Interviewer: Which surface does the binder cover?

Designer: A largely nonpolar patch of a CHAT domain-containing protein from a Deltaproteobacteria bacterium, formed by helices and nearby loops, with charged residues at its edge. Every structure and binding outcome here is a computed prediction, not a measurement.

Interviewer: The target sequence is: MPQSAVYLRKEATKPKAISQSPHYEILHFAVHGELKEDDPMGSALLLAGEGKEDGRLKVGEIFSLNLKADAVVLSACETALGKISNGDEIIGLIRAFIYAGTPSVIATLWKVNDRSSYELMREFYANLRSMKKADALRRAQLKTMEEFPQPFFWAAYELTGEP

The starting binder, an 87-residue miniprotein, is: MKTSKAIFVFLIVLSEVYGANKNPGEKKKKKILRLVMKAVFKVFGYKFTDDSEKLVRKLLTLMKKYPDDEKAFIREAKKELKEFLER

How do they meet?

Designer: The binder's first helix lies across the target's M145, P149 to F152, and W154. Its second shares much of that patch and extends to W110, L142 and E158.

Interviewer: What does K2N+V36M do?

Designer: Predicted binding stays about the same. In the opening loop, N2 removes a positive charge near the target's R138. In helix 2, M36 keeps the target's W110 but trades F152 for P151. The substitutions may be individually neutral or may cancel. The starting design remains the reference, our best so far.

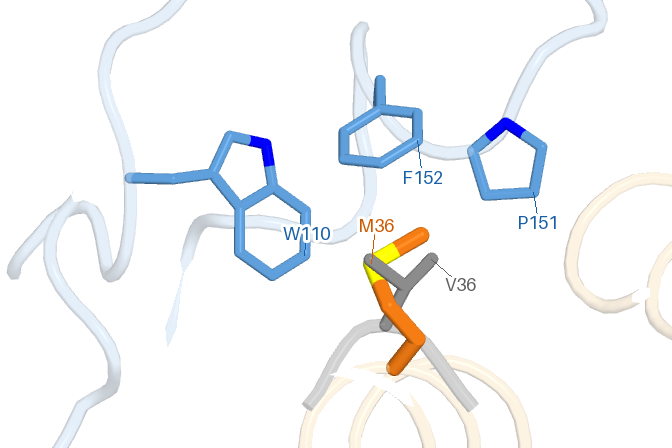
V36M beside the target's W110, P151 and F152, with the old side chain gray, the new one orange and target residues blue. Only one of the repeated predictions is pictured each time, with dashes for its possible hydrogen bonds; the text goes by what most predictions agree on, which may be fewer bonds.

Interviewer: And F44I, in helix 2?

Designer: This candidate is predicted to bind better and becomes the reference. F44 rests against the target's M145, whereas I44 only grazes R138. The binder's M1 takes over at M145, and its V9 loses the target's P151. A smaller hydrophobic side chain may let the binder settle more comfortably.

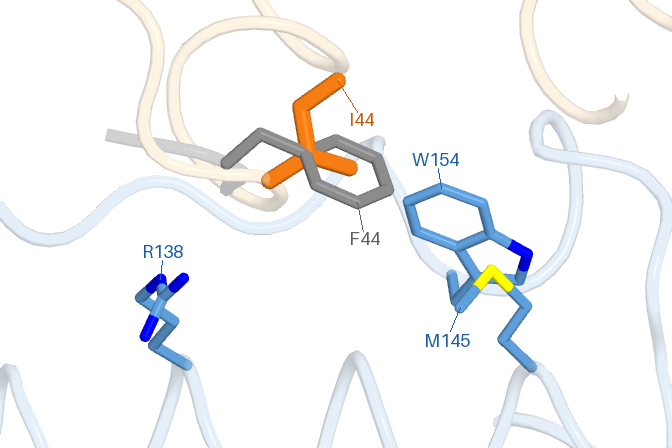
F44I with the target's R138, M145 and W154.

Interviewer: How about A20N+I44V?

Designer: The model predicts far worse binding and cannot place the binder reliably. A20, in helix 1, has no lasting target contact, and I44 only brushes R138, so contacts explain little. Asparagine favors helices less than alanine, and valine fills less space than isoleucine, but neither can be singled out.

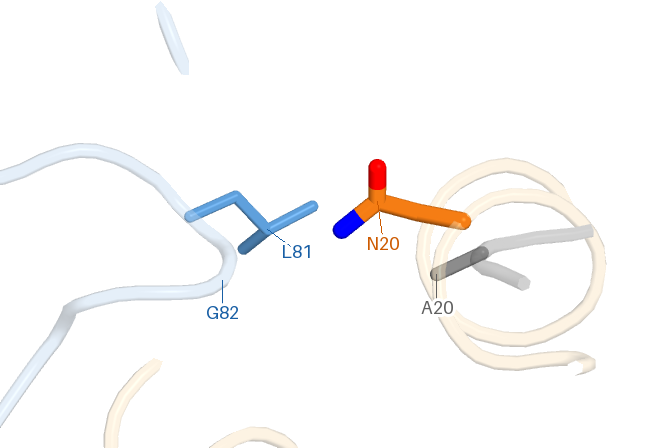
A20N, overlaid on the earlier design's pose, near the target's L81 and G82.

Interviewer: What about G45E, in the loop after helix 2?

Designer: It is predicted to bind worse. Glycine skims the target's R138, while glutamate leans against it and forms a salt bridge, and the binder's V9 regains P151. Those apparent gains may be outweighed by losing glycine, which allows backbone angles that other residues find costly.

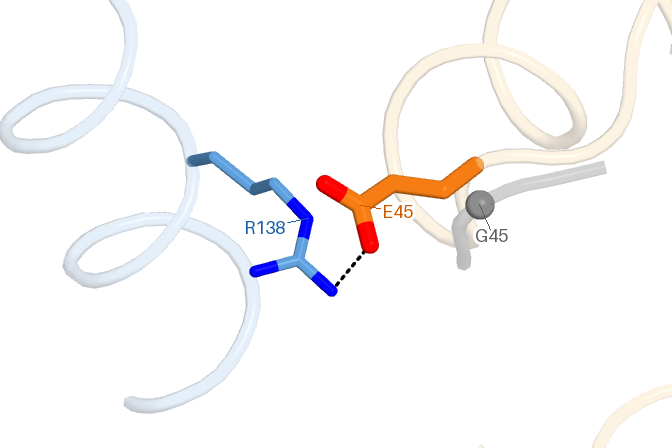
G45E next to the target's R138.

Interviewer: What comes of K28E+F73L?

Designer: Better predicted binding, so both are carried forward. In helix 2, K28 has no regular partner, while E28 lightly touches the target's K83, a plausible charge match. Position 73, in helix 4, stays off the target, and the binder's K31 loses N86. Either substitution could be responsible.

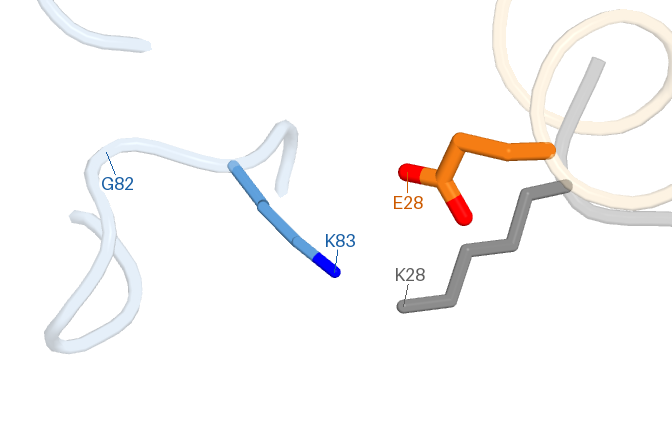
K28E near the target's G82 and K83.

Interviewer: And G45E on this reference?

Designer: Here it is predicted to bind far worse. Glycine's light touch on the target's R138 gives way to a complex with no dependable arrangement, again suggesting that the loop needs glycine's flexibility.

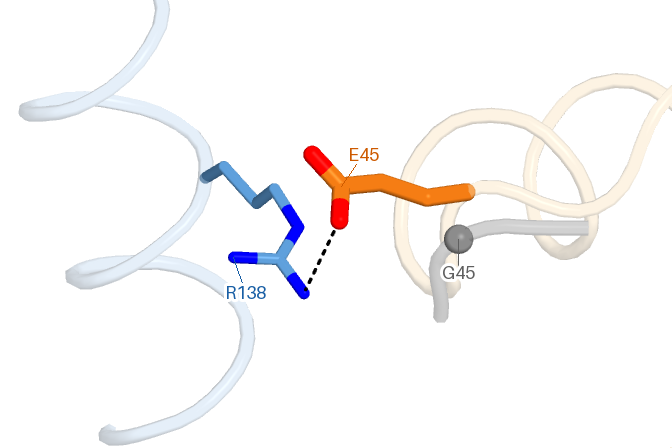
G45E shown with the target's R138.

Interviewer: What does D68N change?

Designer: The binding prediction hardly moves. This loop position is off the interface with or without its charge, and D68 stays.

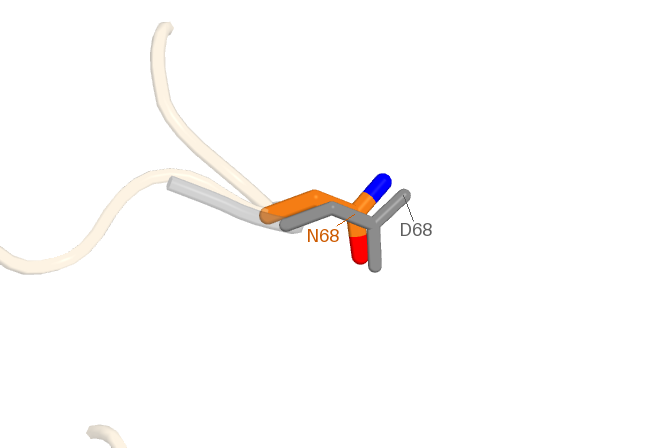
D68N, with no target residue near enough to draw.

Interviewer: What happens with V40E, in helix 2?

Designer: Predicted binding is far worse. V40 nestles against the target's P151 and W154, and with glutamate no trustworthy binding mode emerges. Burying a charge against those nonpolar rings probably means shedding water with little in return.

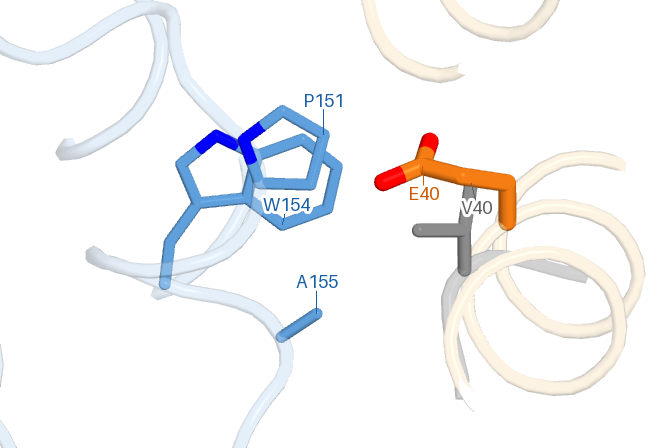
V40E, overlaid on the earlier design's pose, with the target's P151, W154 and A155.

Interviewer: And V43L, in the same helix?

Designer: That candidate is also predicted to bind far worse. V43 fits among the target's Q141, L142 and W154, with a backbone hydrogen bond to R138. With leucine, the binder's placement becomes uncertain. Both residues are hydrophobic, so the likely problem is a longer side chain in a tight site.

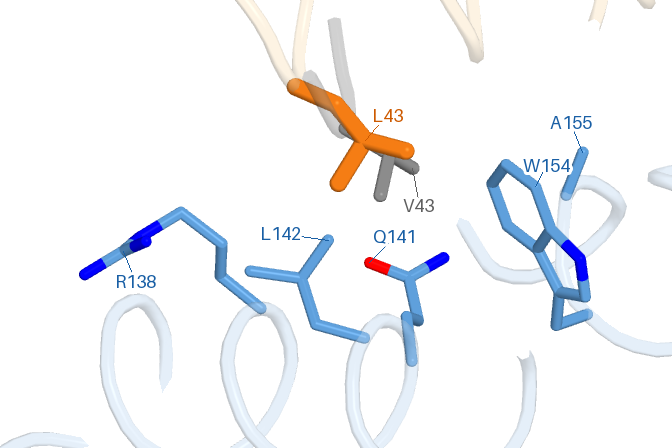
V43L among the target's R138, Q141, L142, W154 and A155.

Interviewer: How does I12L fare, in helix 1?

Designer: It is predicted to bind better, making it the reference. I12 touches the target's Q150 and P151, while L12 lies against P149 and P151. The binder's L35 loses I84. Leucine branches farther from the backbone, which may suit both the helix and the proline rings.

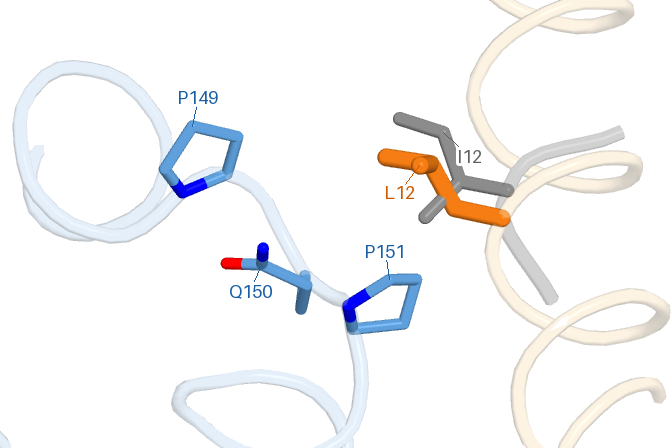
I12L against the target's P149, Q150 and P151.

Interviewer: What about T3K?

Designer: Binding is predicted to be essentially unchanged. Neither side chain engages the target from this spot in helix 1, so T3 remains.

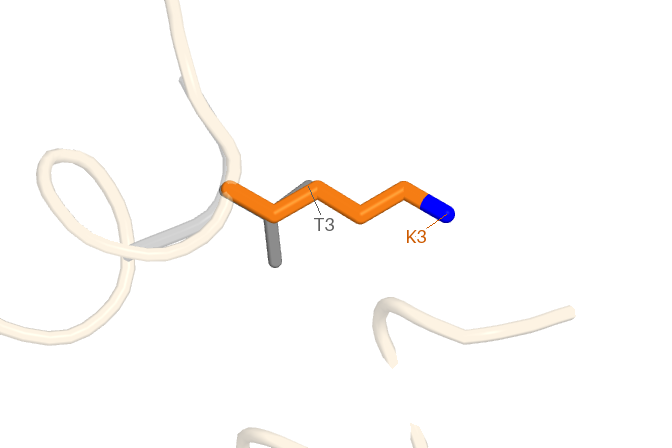
T3K, with no target residue within drawing range.

Interviewer: And L12F?

Designer: The prediction is for worse binding. Phenylalanine keeps leucine's contacts with the target's P149 and P151 and adds Q150. Touching more need not mean fitting better, and the rigid ring may be too bulky here.

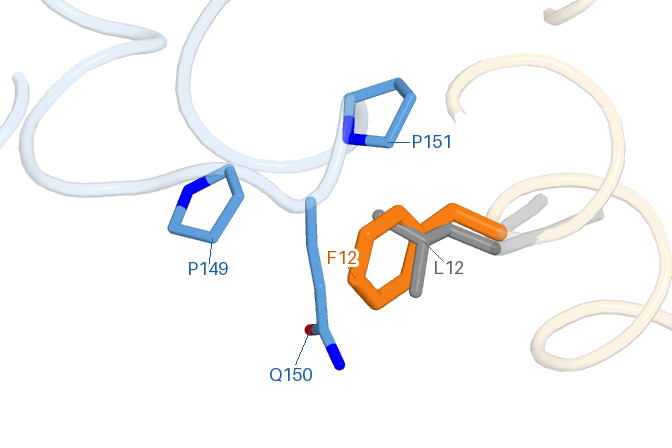
L12F alongside the target's P149, Q150 and P151.

Interviewer: What does G45E do with L12 in place?

Designer: Once more, it is predicted to bind worse. Glutamate replaces glycine's glancing contact with close packing and a salt bridge to the target's R138, which apparently does not repay the cost to the loop.

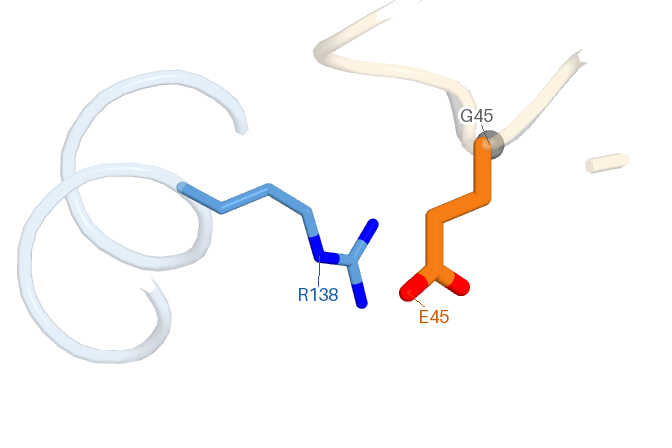
G45E beside the target's R138.

Interviewer: How about L12E?

Designer: This candidate is predicted to bind worse. Glutamate keeps the target's P151 but loses P149, and prolines offer its charge no partner. Taken with isoleucine and phenylalanine, this suggests that position 12 needs nonpolar character and a particular shape.

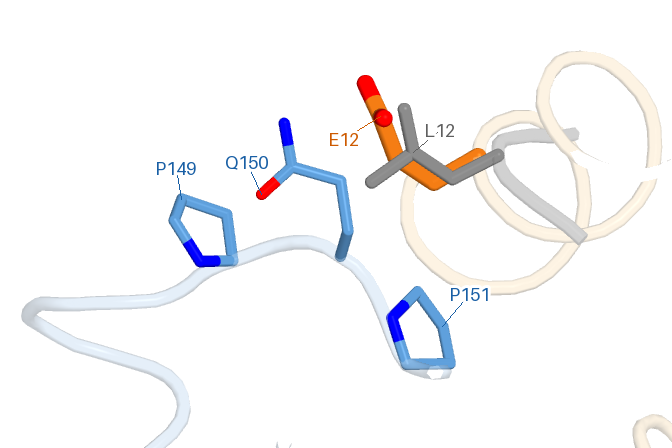
L12E facing the target's P149, Q150 and P151.

Interviewer: What is the result of E16F+I32Q+V36M?

Designer: Together they are predicted to bind better, and all join the reference. In helix 1, F16 meets the target's F152 as E16 does, but ring against ring. In helix 2, Q32 leaves F152 for I84, and M36 adds P151 while keeping W110 and F152. Nonpolar coverage around F152 may improve, though no single substitution can take the credit.

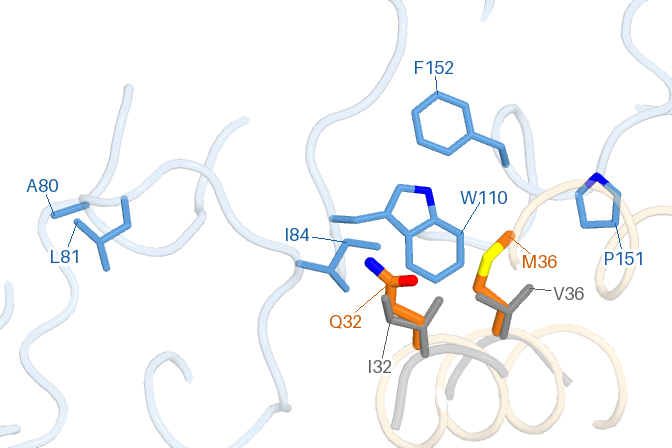
V36M and I32Q with the target's A80, L81, I84, W110, P151 and F152.

Interviewer: And P24L, in the loop between the first two helices?

Designer: It is predicted to bind about as well, and P24 stays. Neither residue holds on to the target. The binder's L12 gains a backbone hydrogen bond to Q150, without evident benefit.

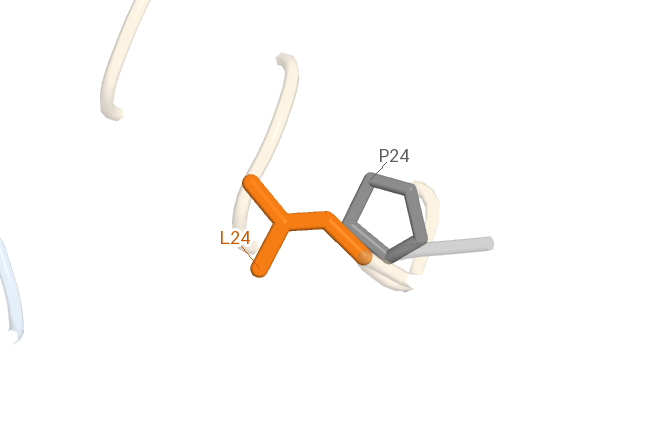
P24L, with no target residue close enough to show.

Interviewer: What does F16A do?

Designer: It is predicted to bind worse. Alanine loses the contact with the target's F152. That suggests the ring contributes, though it does not show how much phenylalanine gains over the original glutamate.

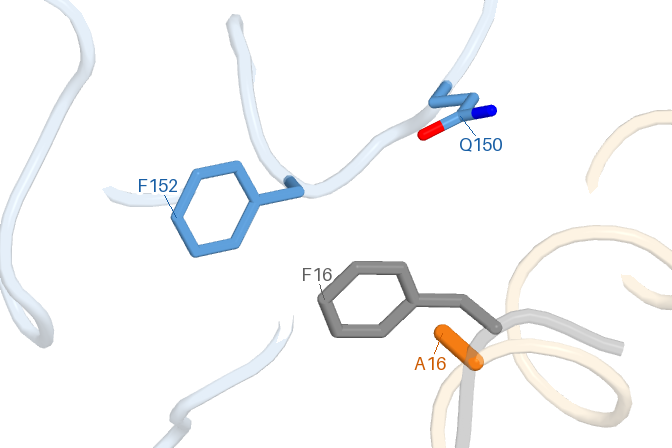
F16A near the target's Q150 and F152.

Interviewer: Which design is best overall?

Designer: The one carrying I12L+E16F+K28E+I32Q+V36M+F44I+F73L. It is predicted to bind far better than the start, with a confidently modelled interface.

Its sequence is: MKTSKAIFVFLLVLSFVYGANKNPGEKEKKKQLRLMMKAVFKVIGYKFTDDSEKLVRKLLTLMKKYPDDEKALIREAKKELKEFLER

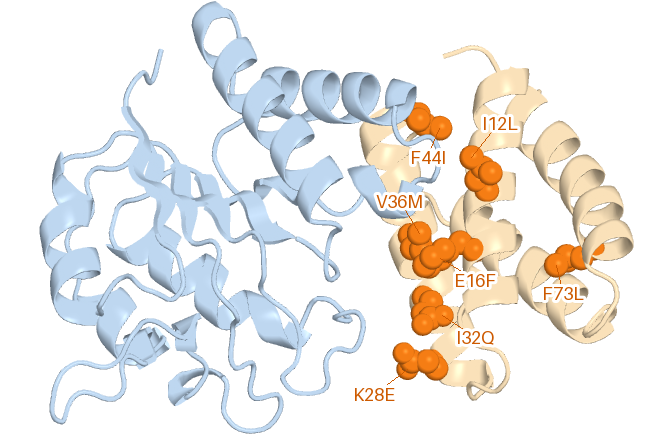
The whole final complex, with the target pale blue, the binder pale orange and side chains that differ from the start as orange spheres.

Interviewer: What does this target want from a binder?

Designer: The predictions favor well-fitted nonpolar side chains around the target's P151, F152 and W154. On the binder, that means leucine at 12 against the prolines, phenylalanine at 16 against F152, and valine at 40 and 43 against W154. Isoleucine is preferred to phenylalanine at 44, and glycine to glutamate at 45.

The binder's M36 spans W110, P151 and F152, although its separate value is unresolved. Its V9, V13, L35 and A39 extend the nonpolar face, and K42 pairs with the target's E158, but those positions are untested.

The predictions argue against negative charge at 12 or 40, extra bulk at 12 or 43, trimming 16 to alanine, and giving up the loop's glycine for a salt bridge to the target's R138.